# Mutating a minibinder against a bacterial helix-turn-helix transcriptional regulator

The target is a bacterial helix-turn-helix transcriptional regulator, possibly just one domain of it.

Target sequence: MFFFAITELIPSHYSLSKKEFSRKEHLCWQFWELVIKHSHQHRDVAYYANSLSITPFYLSQLTKQYFNDVPKTLINRQVILKIKALLTHTTLSVNEIAIKLHFDDPSYLCRYFKRETDCSLSGYRQQYQRQ

Starting minibinder: NKEKKKKIISLLRSALESLKKLFKKRVEKIKNDDDDDDDDEKEERIPKLFRNFYEIFQFLQDMIVEVLASQ

Predicted structure:
Amino acid sequence: MFFFAITELIPSHYSLSKKEFSRKEHLCWQFWELVIKHSHQHRDVAYYANSLSITPFYLSQLTKQYFNDVPKTLINRQVILKIKALLTHTTLSVNEIAIKLHFDDPSYLCRYFKRETDCSLSGYRQQYQRQ
Amino acid sequence: NKEKKKKIISLLRSALESLKKLFKKRVEKIKNDDDDDDDDEKEERIPKLFRNFYEIFQFLQDMIVEVLASQ
């Protein structure tokens, strides 16, 4: 990871202030970065907890403390953003979006999007095509 | 138009990167503060900072998607 903040603090180069993120802060920061990078492929909390070498229970405690949300909520928000981007920026079919975002089948993608947004995939795309 | 849309998206992406840098710098500043205010205040300030930056980051991402969707 690039330590830009540390290098911007000229006195910190000479100081014994090696006070970067604590372990909790590191885990939360790493979780956030992992979700941004990998939510198109990995939607399960266990993947992220395993990547961080912590339990899903502990990850949940961290994200509640630092993000005021459970890990699944943070993951789902990023997945929905990526679905919306594909719906509005491309002409990919539901099946093609499911393949691209690693959904096992298009029916699950449809239920997932409807559950999270109260809007069907086709309804969402149609709404923005009219604008 | 298309050029205006690209410019807005570029500005929003630049804002995302600036926000990440500002967040890291802000956390570092709090941790390197050598004043008498101690662990209790720092313990509350940093989680609140994470929440605020997370919410702003999400808002900027939502705006990028909305601009992509617009005509």
């Amino acid at each position: 990871m690039f330590f830009f903040a540390i290098t911007e603090l000229i006195p910190s180069h000479y100081s014994l202030s090696k006070k970067e993120f604590s372990r909790k802060e590191h885990l939360c920061w790493q979780f956030w970065e992992l979700v941004i990078k990998h939510s198109h492929q990995h939607r399960d909390v266990a993947y992220y907890a395993n990547s961080l070498s912590i339990t899903p229970f502990y990850l949940s405690q961290l994200t509640k403390q630092y993000f005021n949300d459970v890990p699944k909520t943070l993951i789902n928000r990023q997945v929905i953003l990526k679905i919306k981007a594909l719906l509005t920026h491309t002409t990919l079919s539901v099946n093609e979006i499911a393949i691209k975002l690693h959904f096992d089948d298009p029916s699950y993608l449809c239920r997932y999007f409807k559950r999270e947004t109260d809007c069907s995939l086709s309804g969402y795309r149609q709404q923005y095509q009219r604008q | 138009n298309k050029e205006k849309k690209k410019k807005i998206i570029s500005l929003l992406r630049s804002a995302l990167e600036s926000l990440k840098k500002l967040f890291k710098k802000r956390v570092e500043k709090i941790k390197n503060d050598d004043d008498d205010d101690d662990d209790d205040e720092k313990e509350e300030r940093i989680p609140k900072l994470f929440r605020n930056f997370y919410e702003i980051f999400q808002f900027l991402q939502d705006m990028i998607v909305e601009v992509l969707a617009s005509q």

All structures and binding outcomes here are computed, and none is measured.

## p.Gln61Glu and p.Gln71Asn

In the starting design, which serves as the parent, Gln61 on the second helix hydrogen-bonds to target Gln78 and lies against Leu81. The binder's terminal Gln71 bonds to the backbone of target Gln131. What happens when one gains a charge and the other is shortened?

The variant is predicted to bind more weakly. Its placement is too uncertain to read new contacts, but glutamate lacks glutamine's side-chain hydrogen-bond donor, and asparagine may not reach as far.

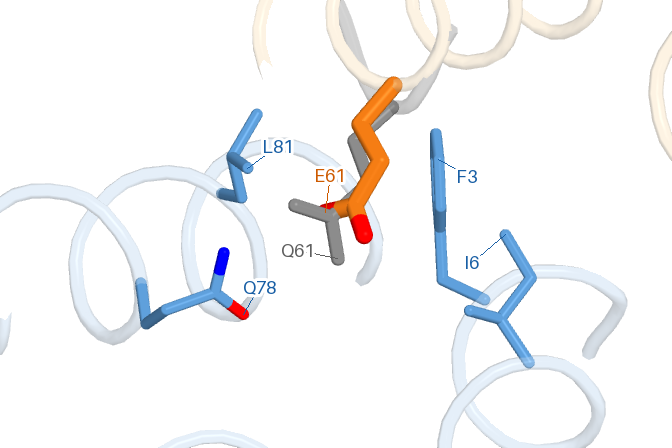
p.Gln61Glu near target Gln78 and Leu81, with the old side chain gray, the new one orange and target residues blue. In every panel, a dashed line is a polar contact in that particular model; the text goes by what most predictions agree on, which may be fewer bonds.

## p.Phe23Gln and p.Ile46Met

Phe23, on the binder's first helix, rests on target Trp29, while Ile46 on the second meets target Glu25. How do glutamine and methionine fare here?

Predicted affinity falls sharply, and no reliable arrangement emerges. Losing an aromatic partner for the tryptophan is a plausible cause, though the flexible methionine may contribute.

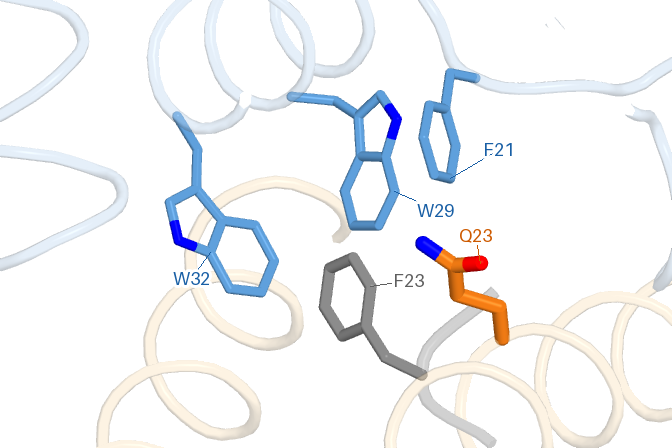
p.Phe23Gln, overlaid on the parent's pose, near target Phe21, Trp29 and Trp32.

## p.Asn32His and p.Phe50Trp

The binder's Asn32 only grazes target Lys19, whereas Phe50 nestles among target Glu25, Cys28, Trp29, Tyr66 and Phe67. What do histidine and tryptophan do in their places?

Predicted binding is weaker, with the binder's position unresolved. Tryptophan may be too bulky for this largely aromatic pocket.

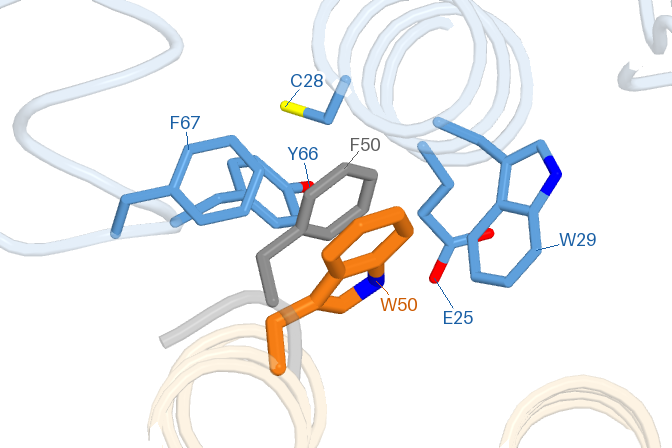
p.Phe50Trp among target Glu25, Cys28, Trp29, Tyr66 and Phe67.

## p.Asp62Tyr and p.Val65Phe

Late in the binder's second helix, Asp62 brushes target Leu81, and Val65 sits against Leu81 and Lys84. How does this patch respond to two aromatic rings?

The pair is expected to hurt. The modelled complex is unreliable, so crowding by either ring is only a guess.

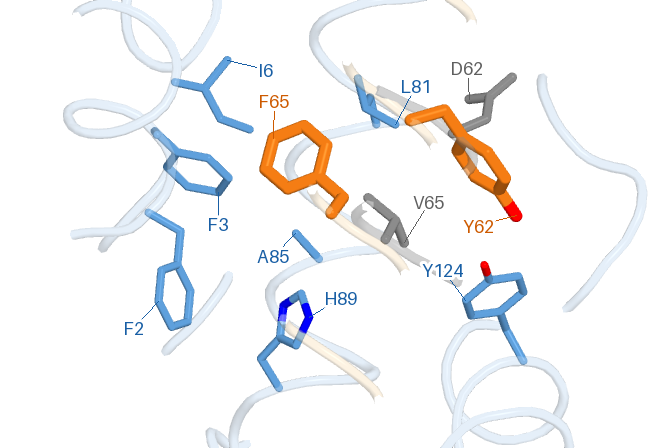
p.Val65Phe and p.Asp62Tyr near target Leu81, Ala85 and Tyr124.

## p.Lys25Arg and p.Phe57Met

The binder's Lys25 has no lasting contact with the target, but Phe57 leans on target Trp32 and Ile36. What follows from exchanges that preserve charge and hydrophobicity, respectively?

Predicted affinity drops, and the docking is ambiguous. Methionine is the likelier cause, since it offers the tryptophan no rigid, flat face.

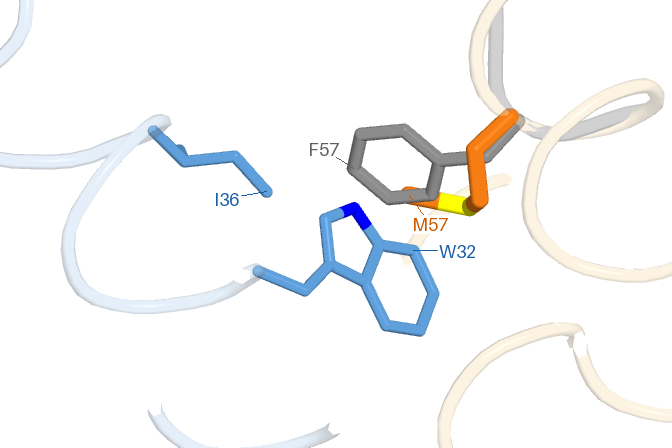
p.Phe57Met, superposed on the parent's pose, beside target Trp32 and Ile36.

## p.Asn32His and p.Val65Tyr

The binder's Asn32 lies at the fringe near target Lys19, and Val65 touches target Leu81 and Lys84. What comes of pairing histidine with tyrosine?

This variant is predicted to bind more weakly, without a trustworthy pose. Both aromatics tried at position 65 accompany losses, hinting that a ring fits poorly there.

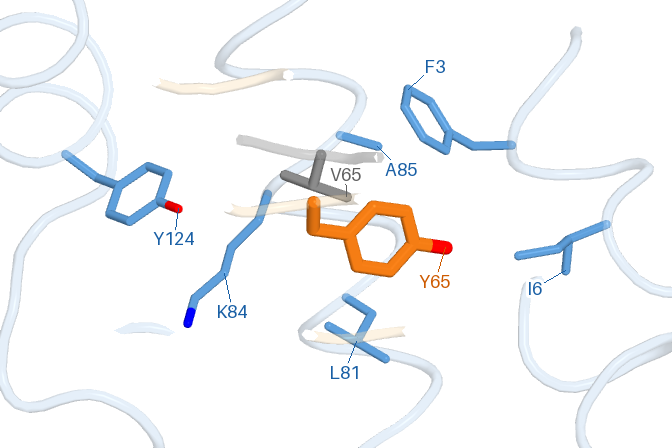
p.Val65Tyr near target Leu81, Lys84 and Ala85.

## p.Glu55Met and p.Leu68Asp

The binder's Glu55 sits near the like-charged target Asp69, and Leu68 contacts target His89. What is the net effect of removing one acid and adding another?

Predicted binding weakens, and the new contacts are unclear. Any relief from repulsion may be outweighed by losing leucine's nonpolar surface against the histidine.

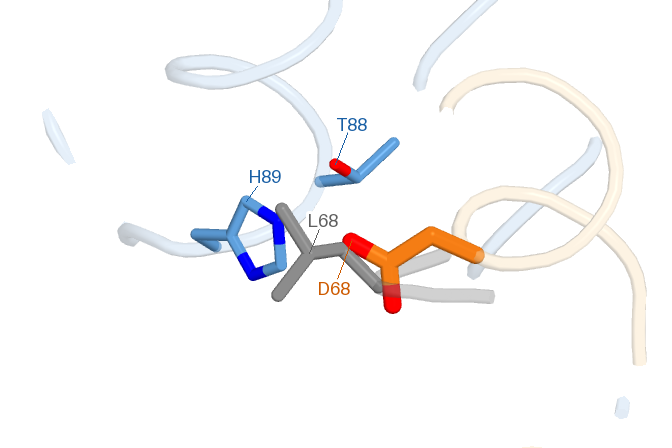
p.Leu68Asp beside target Thr88 and His89.

## p.Phe50Ser and p.Glu55Tyr

The binder's Phe50 occupies the pocket around target Trp29, Tyr66 and Phe67, while Glu55 neighbors target Asp69. What if the first shrinks to serine and the second becomes aromatic?

Predicted affinity falls, with no convincing placement. Serine probably leaves the pocket empty, although tyrosine's effect cannot be separated out.

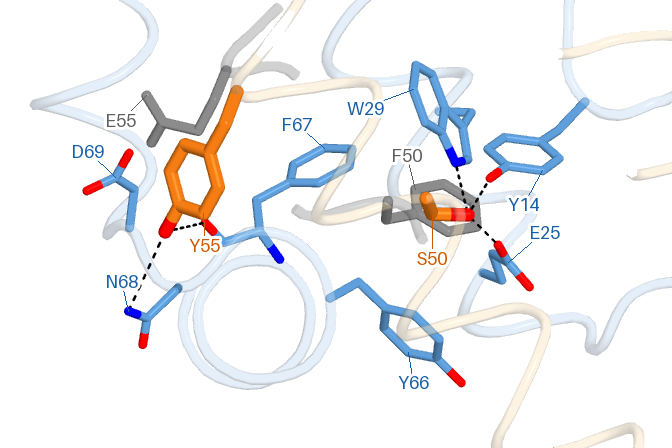
p.Phe50Ser and p.Glu55Tyr near target Trp29, Tyr66, Phe67 and Asp69.

## p.Arg51Ala and p.Tyr54Gln

The binder's Arg51 lies along target Phe67 and Asn68 and shares a backbone hydrogen bond with Tyr66. Binder Tyr54 touches target Phe67 and Leu74 and hydrogen-bonds to Arg77. How do smaller side chains perform?

These mutations are expected to hurt, and the pose is uncertain. Alanine could retain the backbone bond, so lost packing around target Phe67 seems the better explanation.

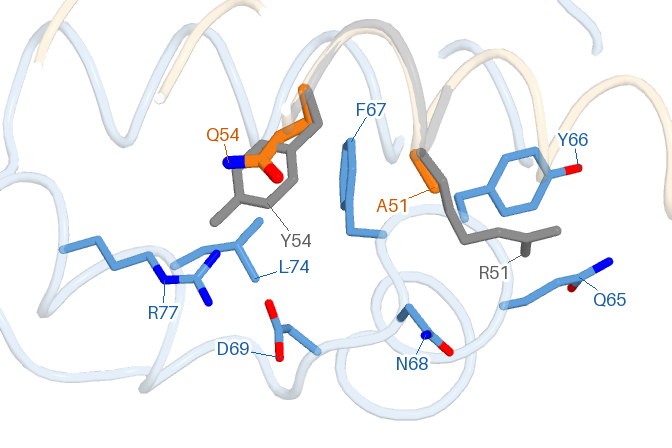
p.Tyr54Gln and p.Arg51Ala, laid over the parent's pose, near target Phe67, Leu74 and Arg77.

## p.Asn32Gln and p.Leu68Phe

The binder's Asn32 scarcely reaches target Lys19, and Leu68 rests against target His89. What does enlarging both do?

Predicted binding is weaker, and no dependable contacts explain why. With both aspartate and phenylalanine appearing in weaker predictions, position 68 may suit leucine's shape.

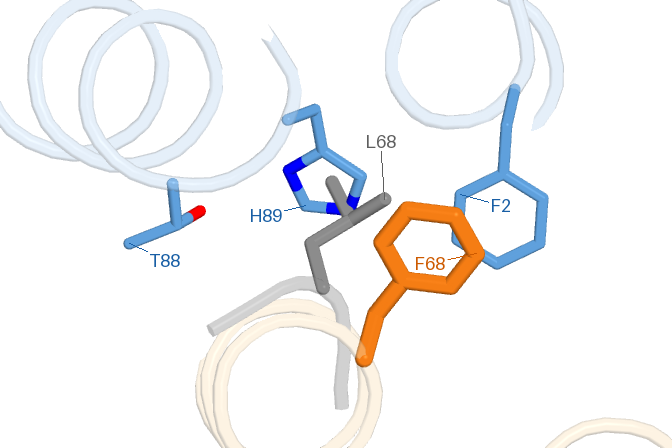
p.Leu68Phe near target Phe2, Thr88 and His89.

## p.Arg51Lys and p.Ala69Arg

The binder's Arg51 runs beside target Phe67 and Asn68, and Ala69 tucks against target Thr88 and Tyr128. How do lysine and arginine suit these sites?

Predicted affinity declines, leaving the arrangement in doubt. Lysine keeps the charge but lacks arginine's flat end, while arginine may overfill alanine's space.

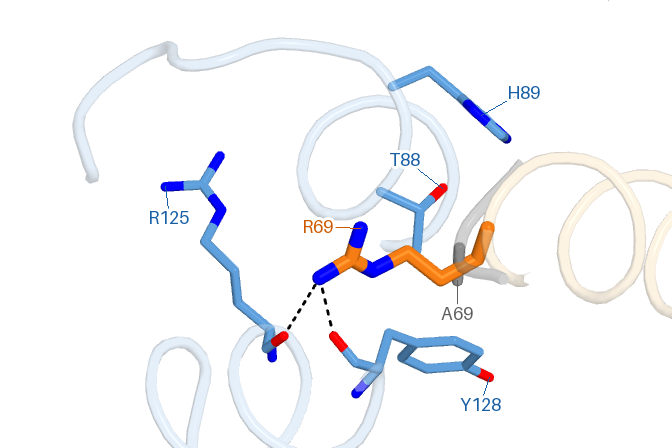
p.Ala69Arg near target Thr88, Arg125 and Tyr128.

## p.Asn32Leu and p.Phe50Leu

The binder's Asn32 skims target Lys19, while Phe50 reaches in among target Trp29, Tyr66 and Phe67. What happens with leucine at both positions?

The variant is predicted to bind more weakly, with no settled pose. Larger, polar and aliphatic replacements for Phe50 have all accompanied losses. None is tested alone, but the pocket appears to prefer phenylalanine.

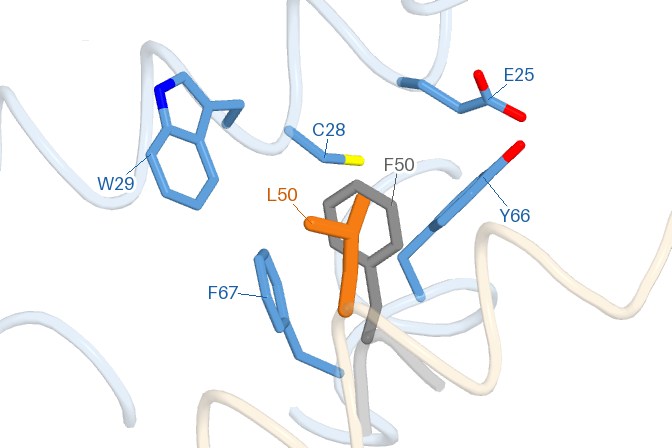
p.Phe50Leu, overlaid on the parent's pose, among target Trp29, Tyr66 and Phe67.

## p.Asn32His and p.Asp38Ser

The binder's Asn32 is marginally in touch with target Lys19, and its loop residue Asp38 has no regular partner on the target. Where do histidine and serine leave binding?

Predicted affinity is about unchanged, so the starting design remains the parent. Neither new residue holds a contact with the target. This suggests that the earlier losses involving p.Asn32His come from its companions, p.Phe50Trp and p.Val65Tyr.

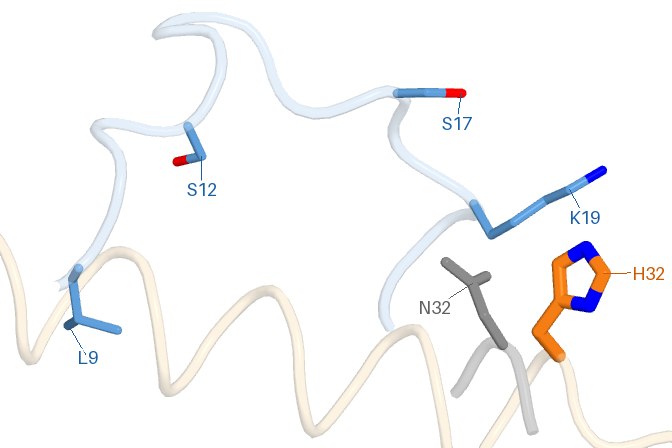
p.Asn32His with target Ser17 and Lys19.

## p.Lys24Phe and p.Glu28Ala

On the binder's first helix, Lys24 lies against target Trp29, and Glu28 just brushes target Lys19 and Glu20. What comes of trading both charges for nonpolar side chains?

The variant is predicted to bind much more tightly and becomes the parent. Phe24 keeps target Trp29 and adds Tyr14, Leu16 and Phe21, while Ala28 makes no steady contact. Elsewhere, binder Arg13 gains hydrogen bonds to the backbone of target Ala5 and Ile6, and binder Tyr54 bonds to target Asp69.

A ring probably suits this hydrophobic cluster better than lysine does. Alanine may also contribute, by favoring the helix or removing an acid near target Glu20.

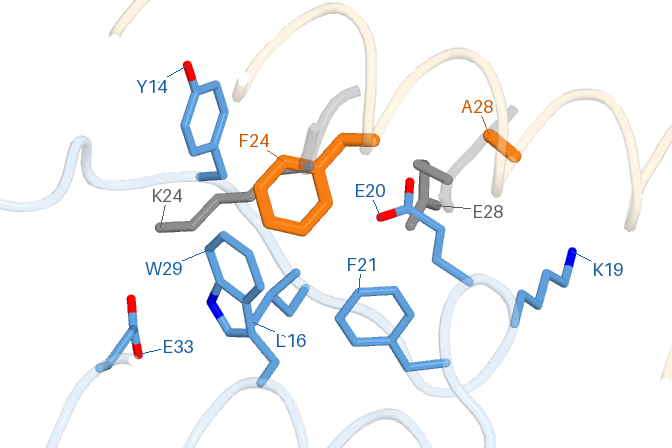
p.Lys24Phe and p.Glu28Ala near target Tyr14, Leu16, Glu20, Phe21 and Trp29.

## p.Lys31Met and p.Arg51Ala

The parent's Lys31 touches target Glu20 and forms a salt bridge with Glu25. Its Arg51 hydrogen-bonds to the backbone of target Gln65 and Tyr66 and lies along Phe67 and Asn68. What if both become uncharged?

Predicted binding is far weaker, and the binder cannot be placed reliably. Methionine cannot form the salt bridge, and alanine has no side-chain hydrogen bond to offer, so either or both may be responsible.

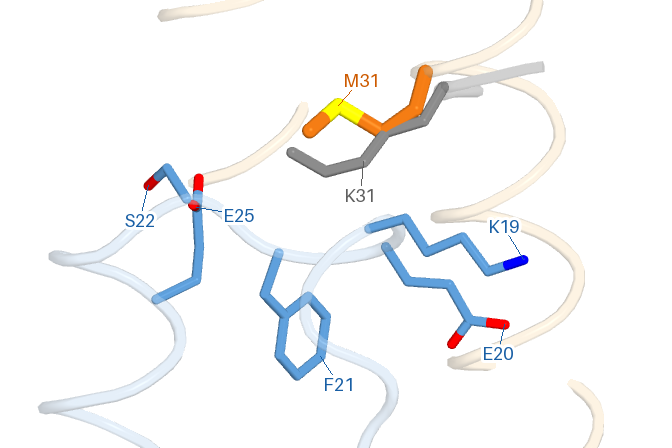
p.Lys31Met near target Glu20, Phe21 and Glu25.

## p.Phe53Leu and p.Gln58Asn

On the parent's second helix, Phe53 contacts target Trp29 and Trp32, and Gln58 hydrogen-bonds to target Gln78. How does trimming both play out?

Predicted affinity rises, and both mutations carry forward. Leu53 still meets both tryptophans, while Asn58 gives up Gln78 and rests against target Arg77. Binder Phe24, Pro47 and Phe50 gain contacts with target Ser17, Gln65 and Phe21, respectively. Binder Arg13 loses its bonds to the target backbone, and binder Gln61 loses one to target Thr7.

The smaller side chains may let the helices settle closer, though the mixed contact changes give no clear explanation.

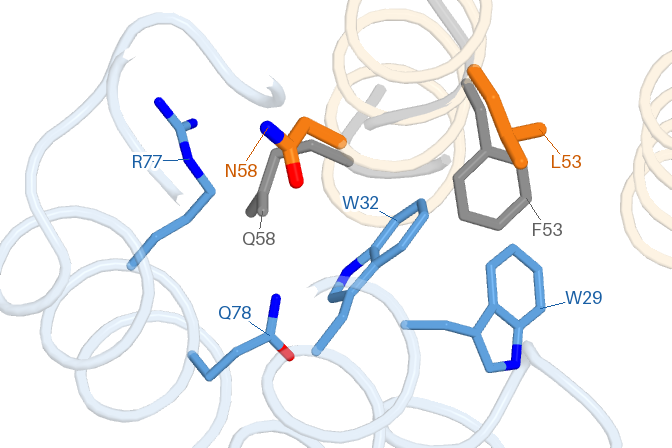
p.Phe53Leu and p.Gln58Asn with target Trp29, Trp32, Arg77 and Gln78.

## p.Phe24Arg and p.Phe57Gln

The parent's Phe24 sits among target Leu16, Ser17, Phe21 and Trp29, and its Phe57 among target Leu9, Ile10, Trp32 and Ile36. How do polar side chains behave in these spots?

Predicted affinity falls steeply, and the binder shifts. Arg24 retains only target Phe21 and Trp29. Gln57 hydrogen-bonds to target Trp32 and still touches Ile36, but loses Leu9 and Ile10. Binder Pro47, Phe50 and Val65 also shed contacts, while Lys31 picks up target Lys19. The new hydrogen bond apparently cannot repay the lost hydrophobic packing.

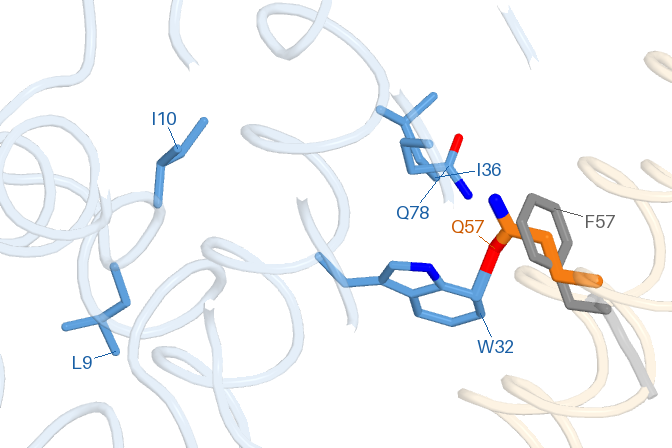
p.Phe57Gln near target Leu9, Ile10, Trp32 and Ile36.

## p.Asn32His and p.Pro47Ile

The parent's Asn32 now grazes target Glu20, and Pro47, early in its second helix, rests on target Gln65 and Tyr66. What do histidine and isoleucine bring?

Predicted binding is stronger, making this variant the parent. His32 lies against target Glu20 and hydrogen-bonds to it, while Ile47 keeps proline's partners. Binder Glu43 gains a hydrogen bond to target Tyr66, Arg51 to the backbone of target Lys64, and Asn58, through its own backbone, to target Arg77. Binder Phe50 and Leu68 lose touch with target Cys28 and Met1, respectively.

Replacing proline restores a backbone hydrogen-bond donor and may let the helix seat better. Histidine brought no predicted gain earlier, so any benefit from it probably depends on its surroundings.

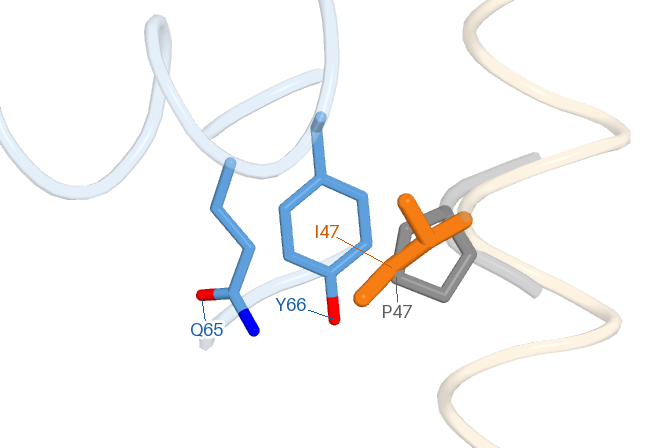
p.Pro47Ile against target Gln65 and Tyr66.

## p.Asp34Lys and p.Val65Leu

The parent's Asp34 lies in a loop without steady target contacts, and its Val65 touches target Leu81 and Lys84. What results from reversing the charge and lengthening the aliphatic side chain?

Predicted affinity stays about level, and the parent is retained. Lys34 finds no lasting partner. Leu65 additionally reaches target Ala85, but binder Asn58 loses its hydrogen bonds to target Arg77, so the changes may cancel.

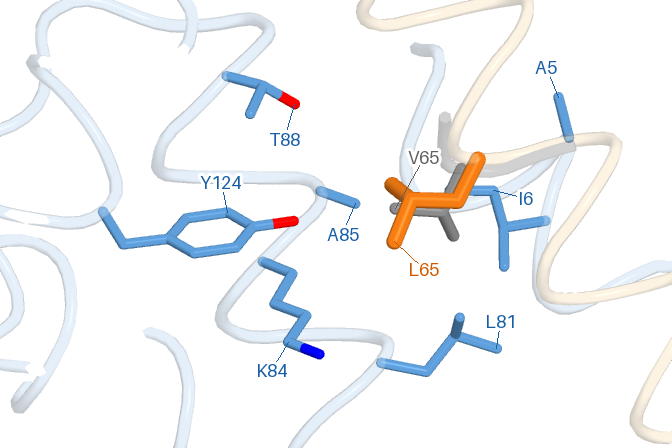
p.Val65Leu near target Leu81, Lys84 and Ala85.

## The resulting design

The best design carries p.Lys24Phe, p.Glu28Ala, p.Asn32His, p.Pro47Ile, p.Phe53Leu and p.Gln58Asn. It is predicted to bind much more tightly than the starting minibinder, with a confidently modelled interface.

Final sequence: NKEKKKKIISLLRSALESLKKLFFKRVAKIKHDDDDDDDDEKEERIIKLFRNLYEIFNFLQDMIVEVLASQ

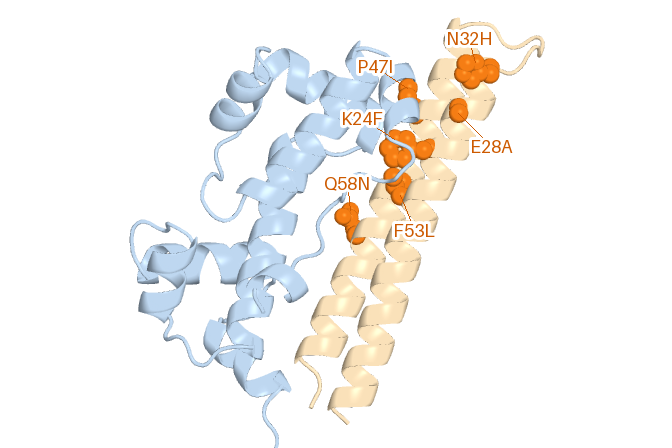
The whole final complex, with the target pale blue, the binder pale orange and side chains that differ from the start as orange spheres.

## What this target wants from a binder

Because the mutations come in pairs, preferences at single positions are inferences. The predictions chiefly favor hydrophobic cover for the target's aromatic surface. Binder Phe23 and Phe24 meet target Phe21 and Trp29, Phe50 fits against target Tyr66 and Phe67, and Phe57 covers target Trp32 and Ile36. Binder Tyr54 adds packing and a hydrogen bond to target Asp69. Leucine suffices at binder position 53, and isoleucine suits 47.

Around this core, the predictions favor matched polar partners: binder Lys31 with target Glu25, His32 with Glu20, Arg51 with the backbone from Lys64 to Tyr66, Asn58 with Arg77, and Gln61 with Gln78. Toward the binder's C-terminus, they favor valine or leucine at 65, leucine at 68 and alanine at 69.

They disfavor polar replacements for the core phenylalanines, resizing Phe50, giving up Lys31 or Arg51, and placing aromatic rings at 65 or 68. Variants that alter the binder's acidic loop show no predicted gain.